# Mutating a nanobody against a Neptunomonas DUF2927 domain-containing protein

Target sequence: MRYTTVFLLCLVWQIAIAEEHWQKPEYIVQSFLEVALGSEFGGAKEIVHKWVKPVRILVTHQVGDEALHETLLDAHIAHLILITGHDIKRVQRAEQANVRLFFTRESLLIPLIKQHSGEASAAHERGAICLAGFRTNVADEIASASIYIPVDRARQKAKLLACIVEELTQVMGLPRDSDRVYPSVFNDKTPDDLLTGLDDILLRVLYDPRMRAGLNRKQVLNVTPDIVKDLDRQGLIKNAAFRVRKQGALYRYYQ

Starting nanobody sequence: EVQLVESGGGLVKPGGSLRLSCAASGFTFSTYSMAWFRQAPGKEREFVSKINRIGLTEYADSVKGRFTISRDNAKNSLYLQMNSLRAEDTAVYYCARLSKRGPDGGDIWGQGTLVTVSS

Co-folded model of the target and the binder:
């Protein structure tokens, strides 16, 4: 009766999880700059934009499968709430809404963009599967957004989930794509369809109280390292990849 | 040079099976999502299945339960096991590397392999 000791101890050894490159604090800081502000060599204004007021989304359905589309959208809304702590919900009346989200078809897309985002925005629609944009107030806070999902185009290109996830996340205040941010829904070459551990951390950085709307690149660099250090101390960086798969209900739509 | 090369197409009877292969070269295969698309004569190209970098899969409703996508990162290869084939599965099947930069969701495409399901 002495055959159980050594092998049981070997069976309970924990495999140490290797630290991924993206988990390094400097990489997270640089990734945040890329996604929130854009490249330091870009021509875009380098200002943090985020919601301060509650987000209120009016959904307009111009295609069938309304219940499925709402289920997919609600799953991502719930995931964003868990990550950011921000008040996000759907509303039924246009006067209650500060976000318009359209489940539409490709043939209706250009007229719809013209109507709700203006002629200039419609003129820039080229080859994109789906589109989103936001407007800011004088305090650089996000005040309104529009999201356009041509469901027929998105399904044909296997991008329906990706459109919902990326576009809604983008209008939270992460408007840029970059080849240097990996793994991420915002990667230009090898995008993920669903939020990654890195994306979870970038959203937590953006919605930390120290990350105020209106900060420029220098001010962002002054606060982001401490935010990342605090997230690391909480263990949130280490387990981020596991956490997003567990908390992200859309991961269950993968088979 | 970046390439995707499909193989394994052919003629098969209804209810039969085929296994498609896609050999990738010239890029870091393991970091990309990969997909199969198909195009029947006179129809638009349509999504069949995709597999992301961590092995999670998605299927078109028309092929769920009959087709299985897989990848072997050590061999730089993508596969599609097609079972219980039907006449409506007749198409040219394309391997694609998925990217934001591609106009159809993929930026690199193979030449295609013909699958014909006929009695």
């Amino acid at each position: 009766m002495r055959y159980t000791t050594v092998f049981l101890l070997c069976l309970v050894w924990q495999i140490a999880i290797a630290e991924e490159h993206w988990q390094k604090p400097e990489y997270i800081v640089q990734s945040f700059l890329e996604v929130a502000l854009g490249s330091e060599f870009g021509g875009a204004k380098e200002i943090v934009h985020k919601w301060v007021k509650p987000v209120r989304i009016l959904v307009t359905h111009q295609v069938g499968d309304e219940a499925l589309h709402e289920t997919l959208l609600d799953a991502h809304i719930a995931h964003l709430i868990l990550i950011t702590g921000h008040d996000i919900k759907r509303v039924q009346r246009a006067e209650q809404a500060n976000v318009r989200l359209f489940f539409t078809r490709e043939s209706l897309l250009i007229p719809l963009i013209k109507q709700h985002s203006g002629e200039a925005s419609a003129a820039h629609e080229r080859g994109a599967i789906c589109l989103a944009g936001f407007r800011t107030n004088v305090a650089d806070e996000i005040a309104s957004a529009s999201i356009y999902i041509p469901v027929d185009r998105a399904r044909q290109k296997a991008k329906l989930l990706a459109c919902i996830v990326e576009e809604l996340t983008q209008v939270m205040g992460l408007p840029r794509d970059s080849d240097r941010v990996y793994p991420s829904v915002f990667n230009d070459k090898t995008p993920d369809d669903l939020l990654t551990g890195l994306d979870d951390i970038l959203l937590r950085v953006l919605y930390d109280p120290r990350m105020r709307a209106g900060l420029n690149r220098k001010q962002v660099l002054n606060v982001t390292p401490d935010i990342v250090k605090d997230l690391d101390r909480q263990g949130l960086i280490k387990n981020a990849a596991f956490r997003v798969r567990k908390q992200g209900a859309l991961y269950r739509y993968y088979q | 040079e970046v390439q995707l090369v499909e193989s394994g197409g052919g003629l098969v009877k209804p209810g039969g099976s085929l296994r498609l292969s896609c050999a990738a070269s010239g890029f870091t295969f393991s970091t990309y999502s990969m997909a199969w698309f198909r195009q029947a004569p006179g129809k638009e190209r349509e999504f069949v299945s995709k597999i992301n970098r961590i092995g999670l899969t998605e299927y078109a409703d028309s092929v769920k339960g009959r087709f299985t996508i897989s990848r072997d990162n050590a061999k730089n290869s993508l596969y599609l096991q097609m079972n219980s084939l039907r006449a409506e599965d007749t198409a040219v099947y394309y391997c694609a590397r998925l990217s934001k930069r591609g106009p159809d969701g993929g930026d690199i495409w193979g030449q295609g392999t013909l699958v014909t399901v006929s009695s």

The site centers on a target loop running from Asp177 to Asp193, rich in acidic residues. It also includes Gln156 to Lys159, Glu166, and residues near the C-terminus, such as Tyr254 and Gln255. Every residue named here with a number above 119 belongs to the target, and the rest belong to the nanobody.

All structures and binding changes described here are computed predictions rather than experimental observations. Each variant is made from, and compared with, the working design, meaning the best one so far.

## Ile54 to Asp and Glu58 to Trp

Q: In CDR2, Ile54 rests against target Arg245, while Glu58 touches Tyr254 and lies near the similarly charged Asp193. What do Asp and Trp do in their places?

A: Predicted binding is reduced. No reliable bound structure emerges, so the contacts cannot show which mutation is responsible.

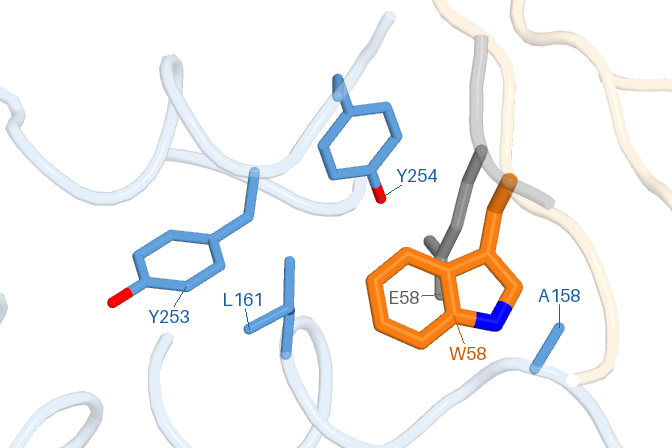
Glu58 to Trp near Tyr253 and Tyr254, with the old side chain gray, the new one orange and target residues blue. These views use one predicted model apiece and draw its polar contacts as dashes; a bond that most other predictions lack is treated as absent in the text.

## Lys50 to Ile and Lys100 to Arg

Q: Lys50 in CDR2 forms a salt bridge with target Asp193, and Lys100 in CDR3 pairs with Glu166 and Asp177. How does a variant with Ile50 and Arg100 fare?

A: It is expected to be a much weaker binder. Its placement is uncertain, but the lost charge at 50 or the bulkier charged group at 100 could be to blame.

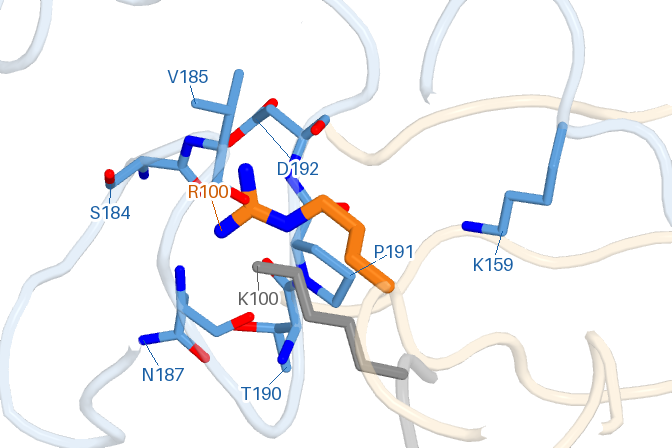
Lys100 to Arg, overlaid on the working design's pose, near target Val185, Asn187 and Pro191.

## Pro103 to Ala

Q: The backbone of Pro103 in CDR3 hydrogen-bonds to target Lys157. What happens with alanine here?

A: The mutation is predicted to be highly damaging, and no dependable complex is obtained. Alanine retains a backbone carbonyl, so proline's value may lie in its ring restraining the loop.

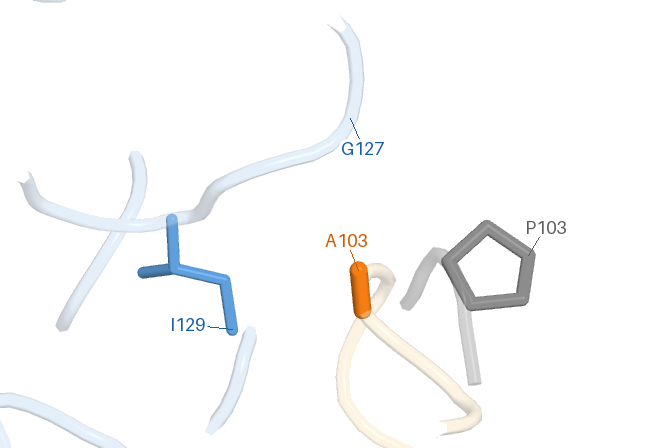
Pro103 to Ala beside target Gly127 and Ile129.

## Pro103 to Trp

Q: What if the same proline, next to target Lys157, becomes a large aromatic residue?

A: This is computed to be strongly unfavorable, with no clear binding mode. Losses with both small and large replacements suggest that loop shape matters more than size.

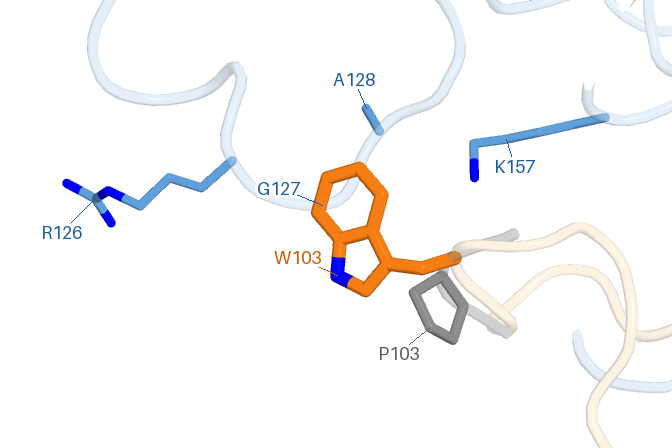
Pro103 to Trp near target Arg126, Gly127 and Lys157.

## Arg53 to His

Q: Arg53 in CDR2 lies against target Tyr182 and Pro183 and forms a salt bridge with Asp192. How does histidine compare?

A: It is predicted to weaken binding. The new contacts are uncertain, but histidine, being shorter and mostly neutral, probably cannot sustain the salt bridge.

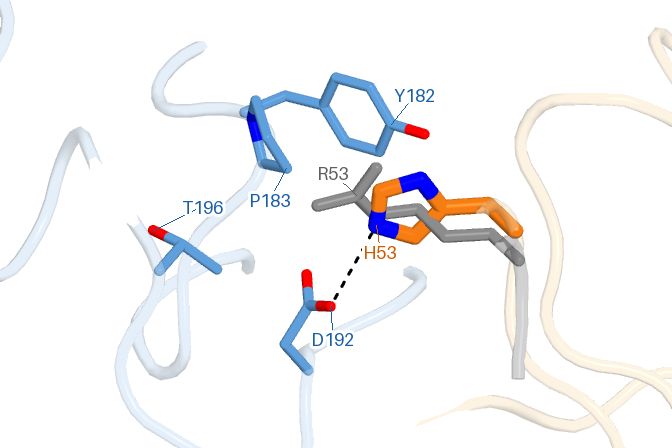
Arg53 to His with target Tyr182, Pro183 and Asp192.

## Ser99 to Arg

Q: Ser99 in CDR3 hydrogen-bonds to the backbone of target Lys189. What follows from placing arginine beside this acidic loop?

A: Predicted binding is sharply reduced, and the nanobody cannot be placed reliably. A long side chain may not fit so close to the target's backbone.

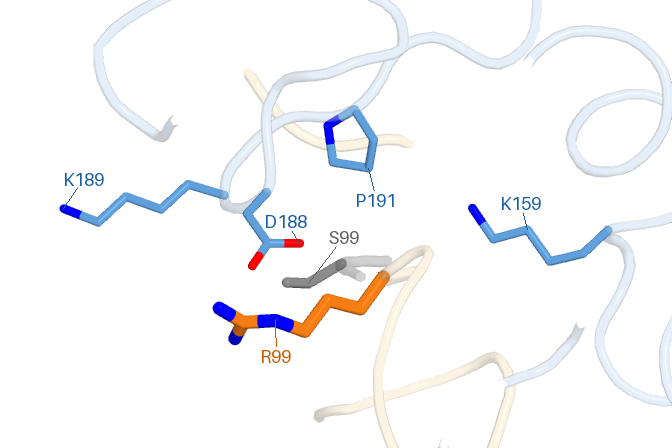
Ser99 to Arg near target Asp188, Lys189 and Pro191.

## Glu58 to Arg and Arg101 to Gly

Q: Glu58 sits near target Asp193, and Arg101 in CDR3 pairs with Asp179. What comes of reversing the first charge and removing the second side chain?

A: The variant is expected to be a far weaker binder. No trustworthy structure explains why, though a lost salt bridge or a more flexible CDR3 could contribute, as could Arg58.

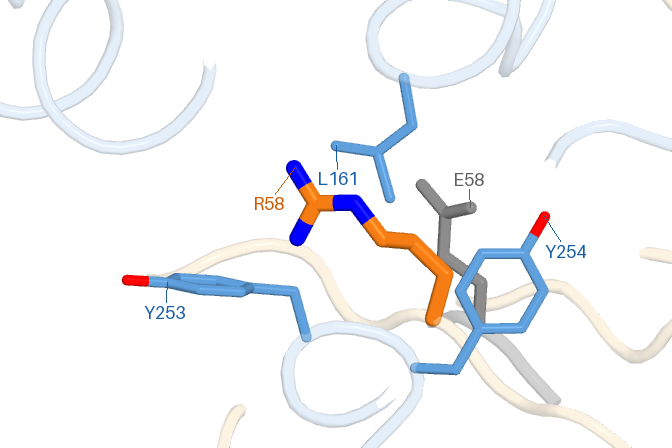
Glu58 to Arg beside target Leu161, Tyr253 and Tyr254.

## Tyr59 to Trp and Ser99 to Asp

Q: Tyr59 in CDR2 only grazes target Gln255, while Ser99 bonds to the Lys189 backbone. What is the effect of a larger ring at 59 and an acid at 99?

A: Together they are computed to be very unfavorable, leaving the bound arrangement unresolved. Target Asp188 might repel Asp99, but the mutations' effects cannot be separated.

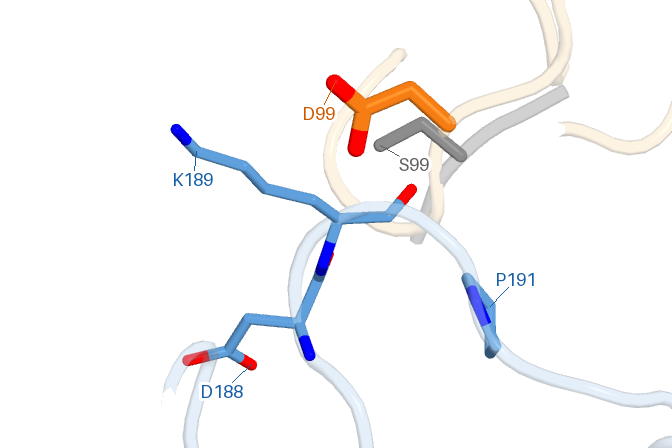
Ser99 to Asp near target Asp188, Lys189 and Pro191.

## Thr31 to Ile

Q: Thr31 in CDR1 touches target Tyr182. How does isoleucine, also branched but nonpolar, perform?

A: Predicted binding is improved, and Ile31 enters the working design. It contacts Thr190 as well as Tyr182, while Ser99 gains a hydrogen bond to the Asp188 backbone and Lys100 a salt bridge with Asp188. The extra hydrocarbon may seat the nanobody more snugly against the loop.

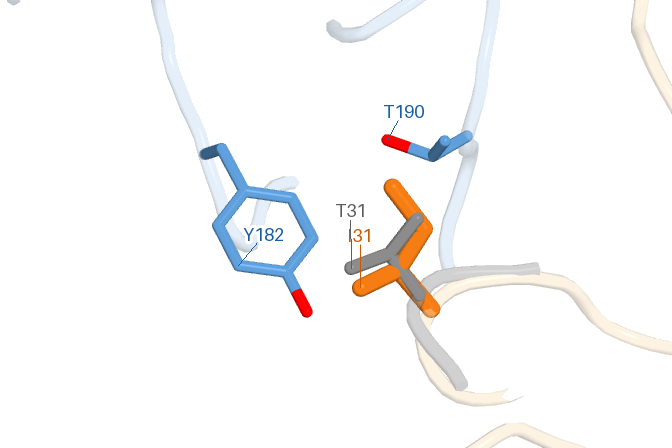
Thr31 to Ile with target Tyr182 and Thr190.

## Glu58 to Leu and Tyr59 to Phe

Q: Glu58 leans on target Tyr254 near Asp193, and Tyr59 has no lasting target contact. What happens when both become nonpolar?

A: The pair is predicted to be advantageous and joins Ile31 in the working design. Leu58 keeps the Tyr254 contact, and Phe59 settles against Gln255. Relief of charge repulsion is a likely reason, although this variant alone cannot divide the credit.

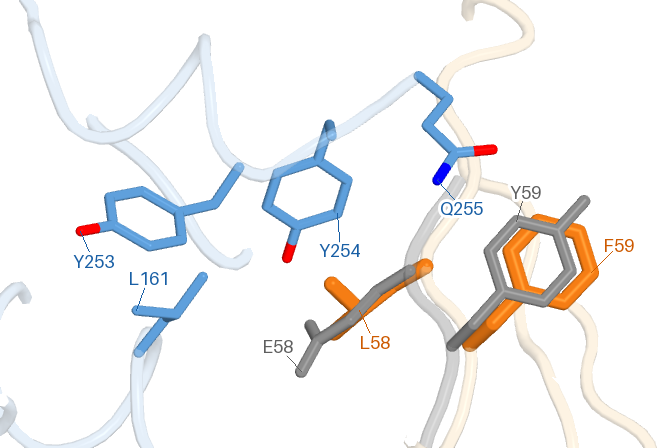
Glu58 to Leu and Tyr59 to Phe near target Tyr254 and Gln255.

## Phe59 to Asp and Lys100 to Val

Q: Phe59 touches target Gln255, while Lys100 pairs with Glu166, Asp177 and Asp188 and bonds to the Val185 backbone. How do Asp59 and Val100 fare?

A: They are predicted to weaken binding greatly. Asp59 makes no consistent contact, and Val100 keeps only a contact with Pro191. Ile31, Tyr32 and Ser99 also lose interactions. Removing lysine from its acidic cluster is probably the larger cost.

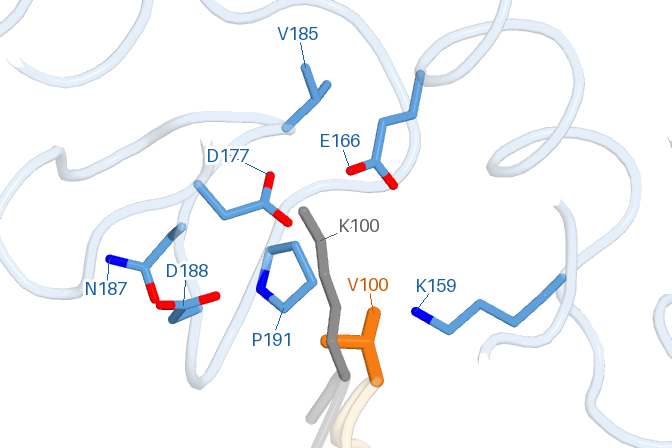
Lys100 to Val among target Glu166, Asp177, Asp188 and Pro191.

## Lys50 to Tyr

Q: Lys50 bonds to the backbone of target Ala158 and pairs with Asp193, but lies near the positive Lys159. What does tyrosine do here?

A: The variant is expected to be a weaker binder. Tyr50 meets Tyr254 instead, the Arg45 backbone gains a bond to Gln156, and Ile54 leaves Arg245. The new contacts apparently do not repay the loss of lysine's polar interactions.

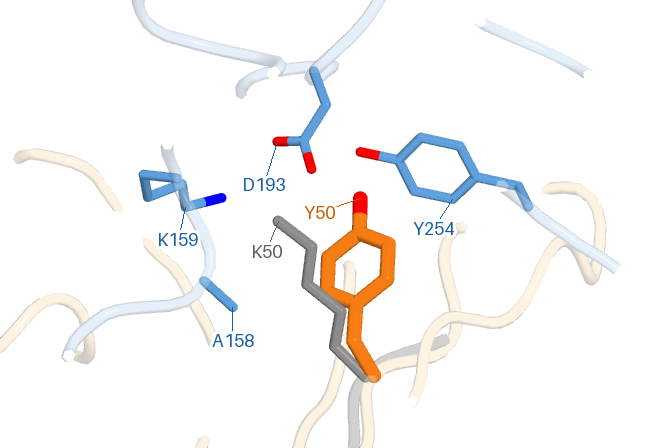
Lys50 to Tyr with target Ala158, Lys159, Asp193 and Tyr254.

## Ser99 to Leu

Q: Ser99 now hydrogen-bonds to the backbone of target Asp188. What is the result with leucine?

A: It is predicted to be severely damaging. Leu99 loses that bond and merely brushes Lys159, while Tyr32, Lys50 and Ile54 lose packing contacts, despite some gains elsewhere. Taken with the Arg and Asp variants, this suggests a need for a small, neutral hydrogen-bond donor.

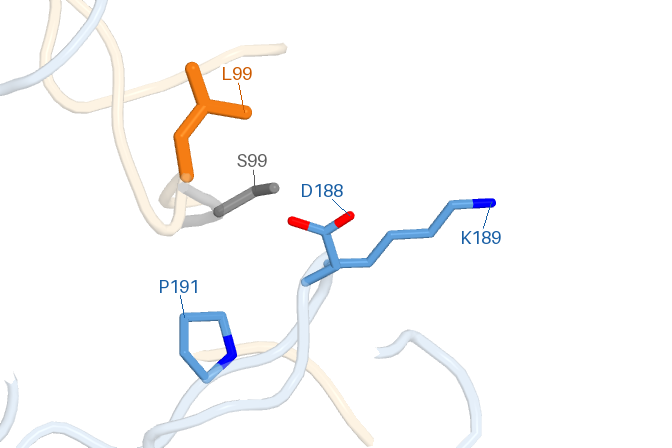
Ser99 to Leu near target Asp188, Lys189 and Pro191.

## Arg53 to Gln and Leu98 to Phe

Q: Arg53 engages target Tyr182, Pro183 and Asp192, while Leu98 in CDR3 hardly reaches Lys189 and Pro191. How do Gln53 and Phe98 compare?

A: Predicted binding is greatly reduced. Gln53 hydrogen-bonds to Asp192 but lacks arginine's salt bridge and packing. Phe98 contacts Ala158 and Lys159, and Lys50 no longer rests on Ala158. The histidine result points toward a cost at 53, though Phe98 may add its own.

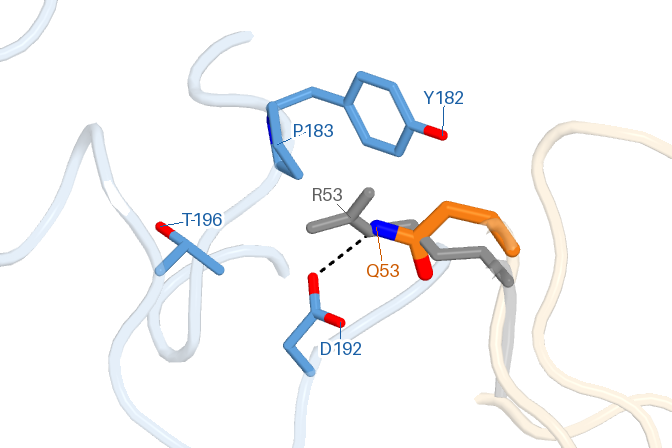
Arg53 to Gln with target Tyr182, Pro183 and Asp192.

## Leu58 to Glu

Q: Leu58 lies against target Tyr254. What happens if glutamate returns while Phe59 stays?

A: The mutation is computed to be unfavorable, so Leu58 remains. Glu58 still touches Tyr254 but again brings a negative charge near Asp193. This isolates a contribution from position 58 and supports repulsion as the explanation.

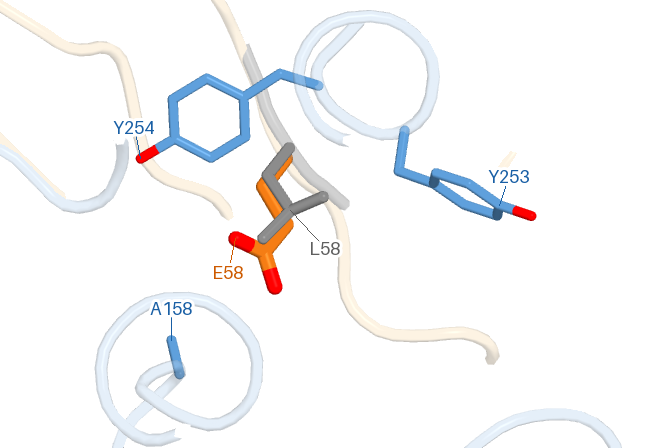
Leu58 to Glu beside target Ala158, Tyr253 and Tyr254.

## The best design and what the target favors

The best design carries Thr31 to Ile, Glu58 to Leu and Tyr59 to Phe. It is expected to be a much stronger binder than the starting nanobody, and its interface is modelled with confidence.

Its sequence: EVQLVESGGGLVKPGGSLRLSCAASGFTFSIYSMAWFRQAPGKEREFVSKINRIGLTLFADSVKGRFTISRDNAKNSLYLQMNSLRAEDTAVYYCARLSKRGPDGGDIWGQGTLVTVSS

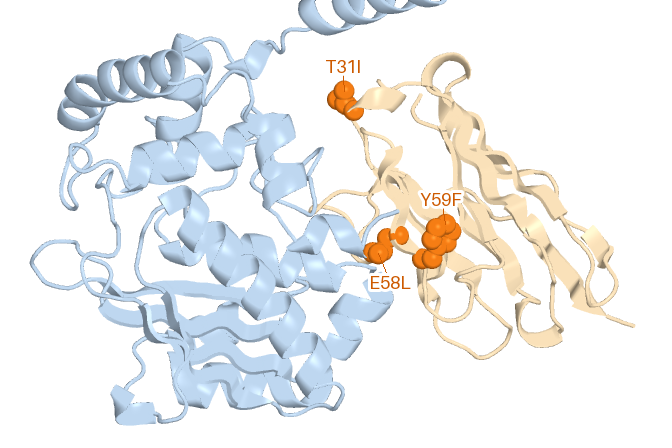
The whole final complex, with the target pale blue, the nanobody pale orange and the mutated side chains as orange spheres.

The predictions favor long, positive side chains facing the target's acids: Lys100 at Glu166, Asp177 and Asp188, Lys50 at Asp193, Arg53 at Asp192, and Arg101 at Asp179. Single mutations support Lys50 and Arg53, whereas the case for Lys100 and Arg101 rests on contacts and paired mutations. They also favor keeping the small Ser99 against the target's backbone, and Pro103, probably for the shape of CDR3.

Nonpolar side chains are preferred at 31, against target Tyr182 and Thr190, and at 58, against Tyr254. Phe59 fits beside Gln255, though its separate benefit is unproven. The predictions argue against an acid near target Asp193, a larger residue at 99, replacing Pro103, and trading salt bridges for packing.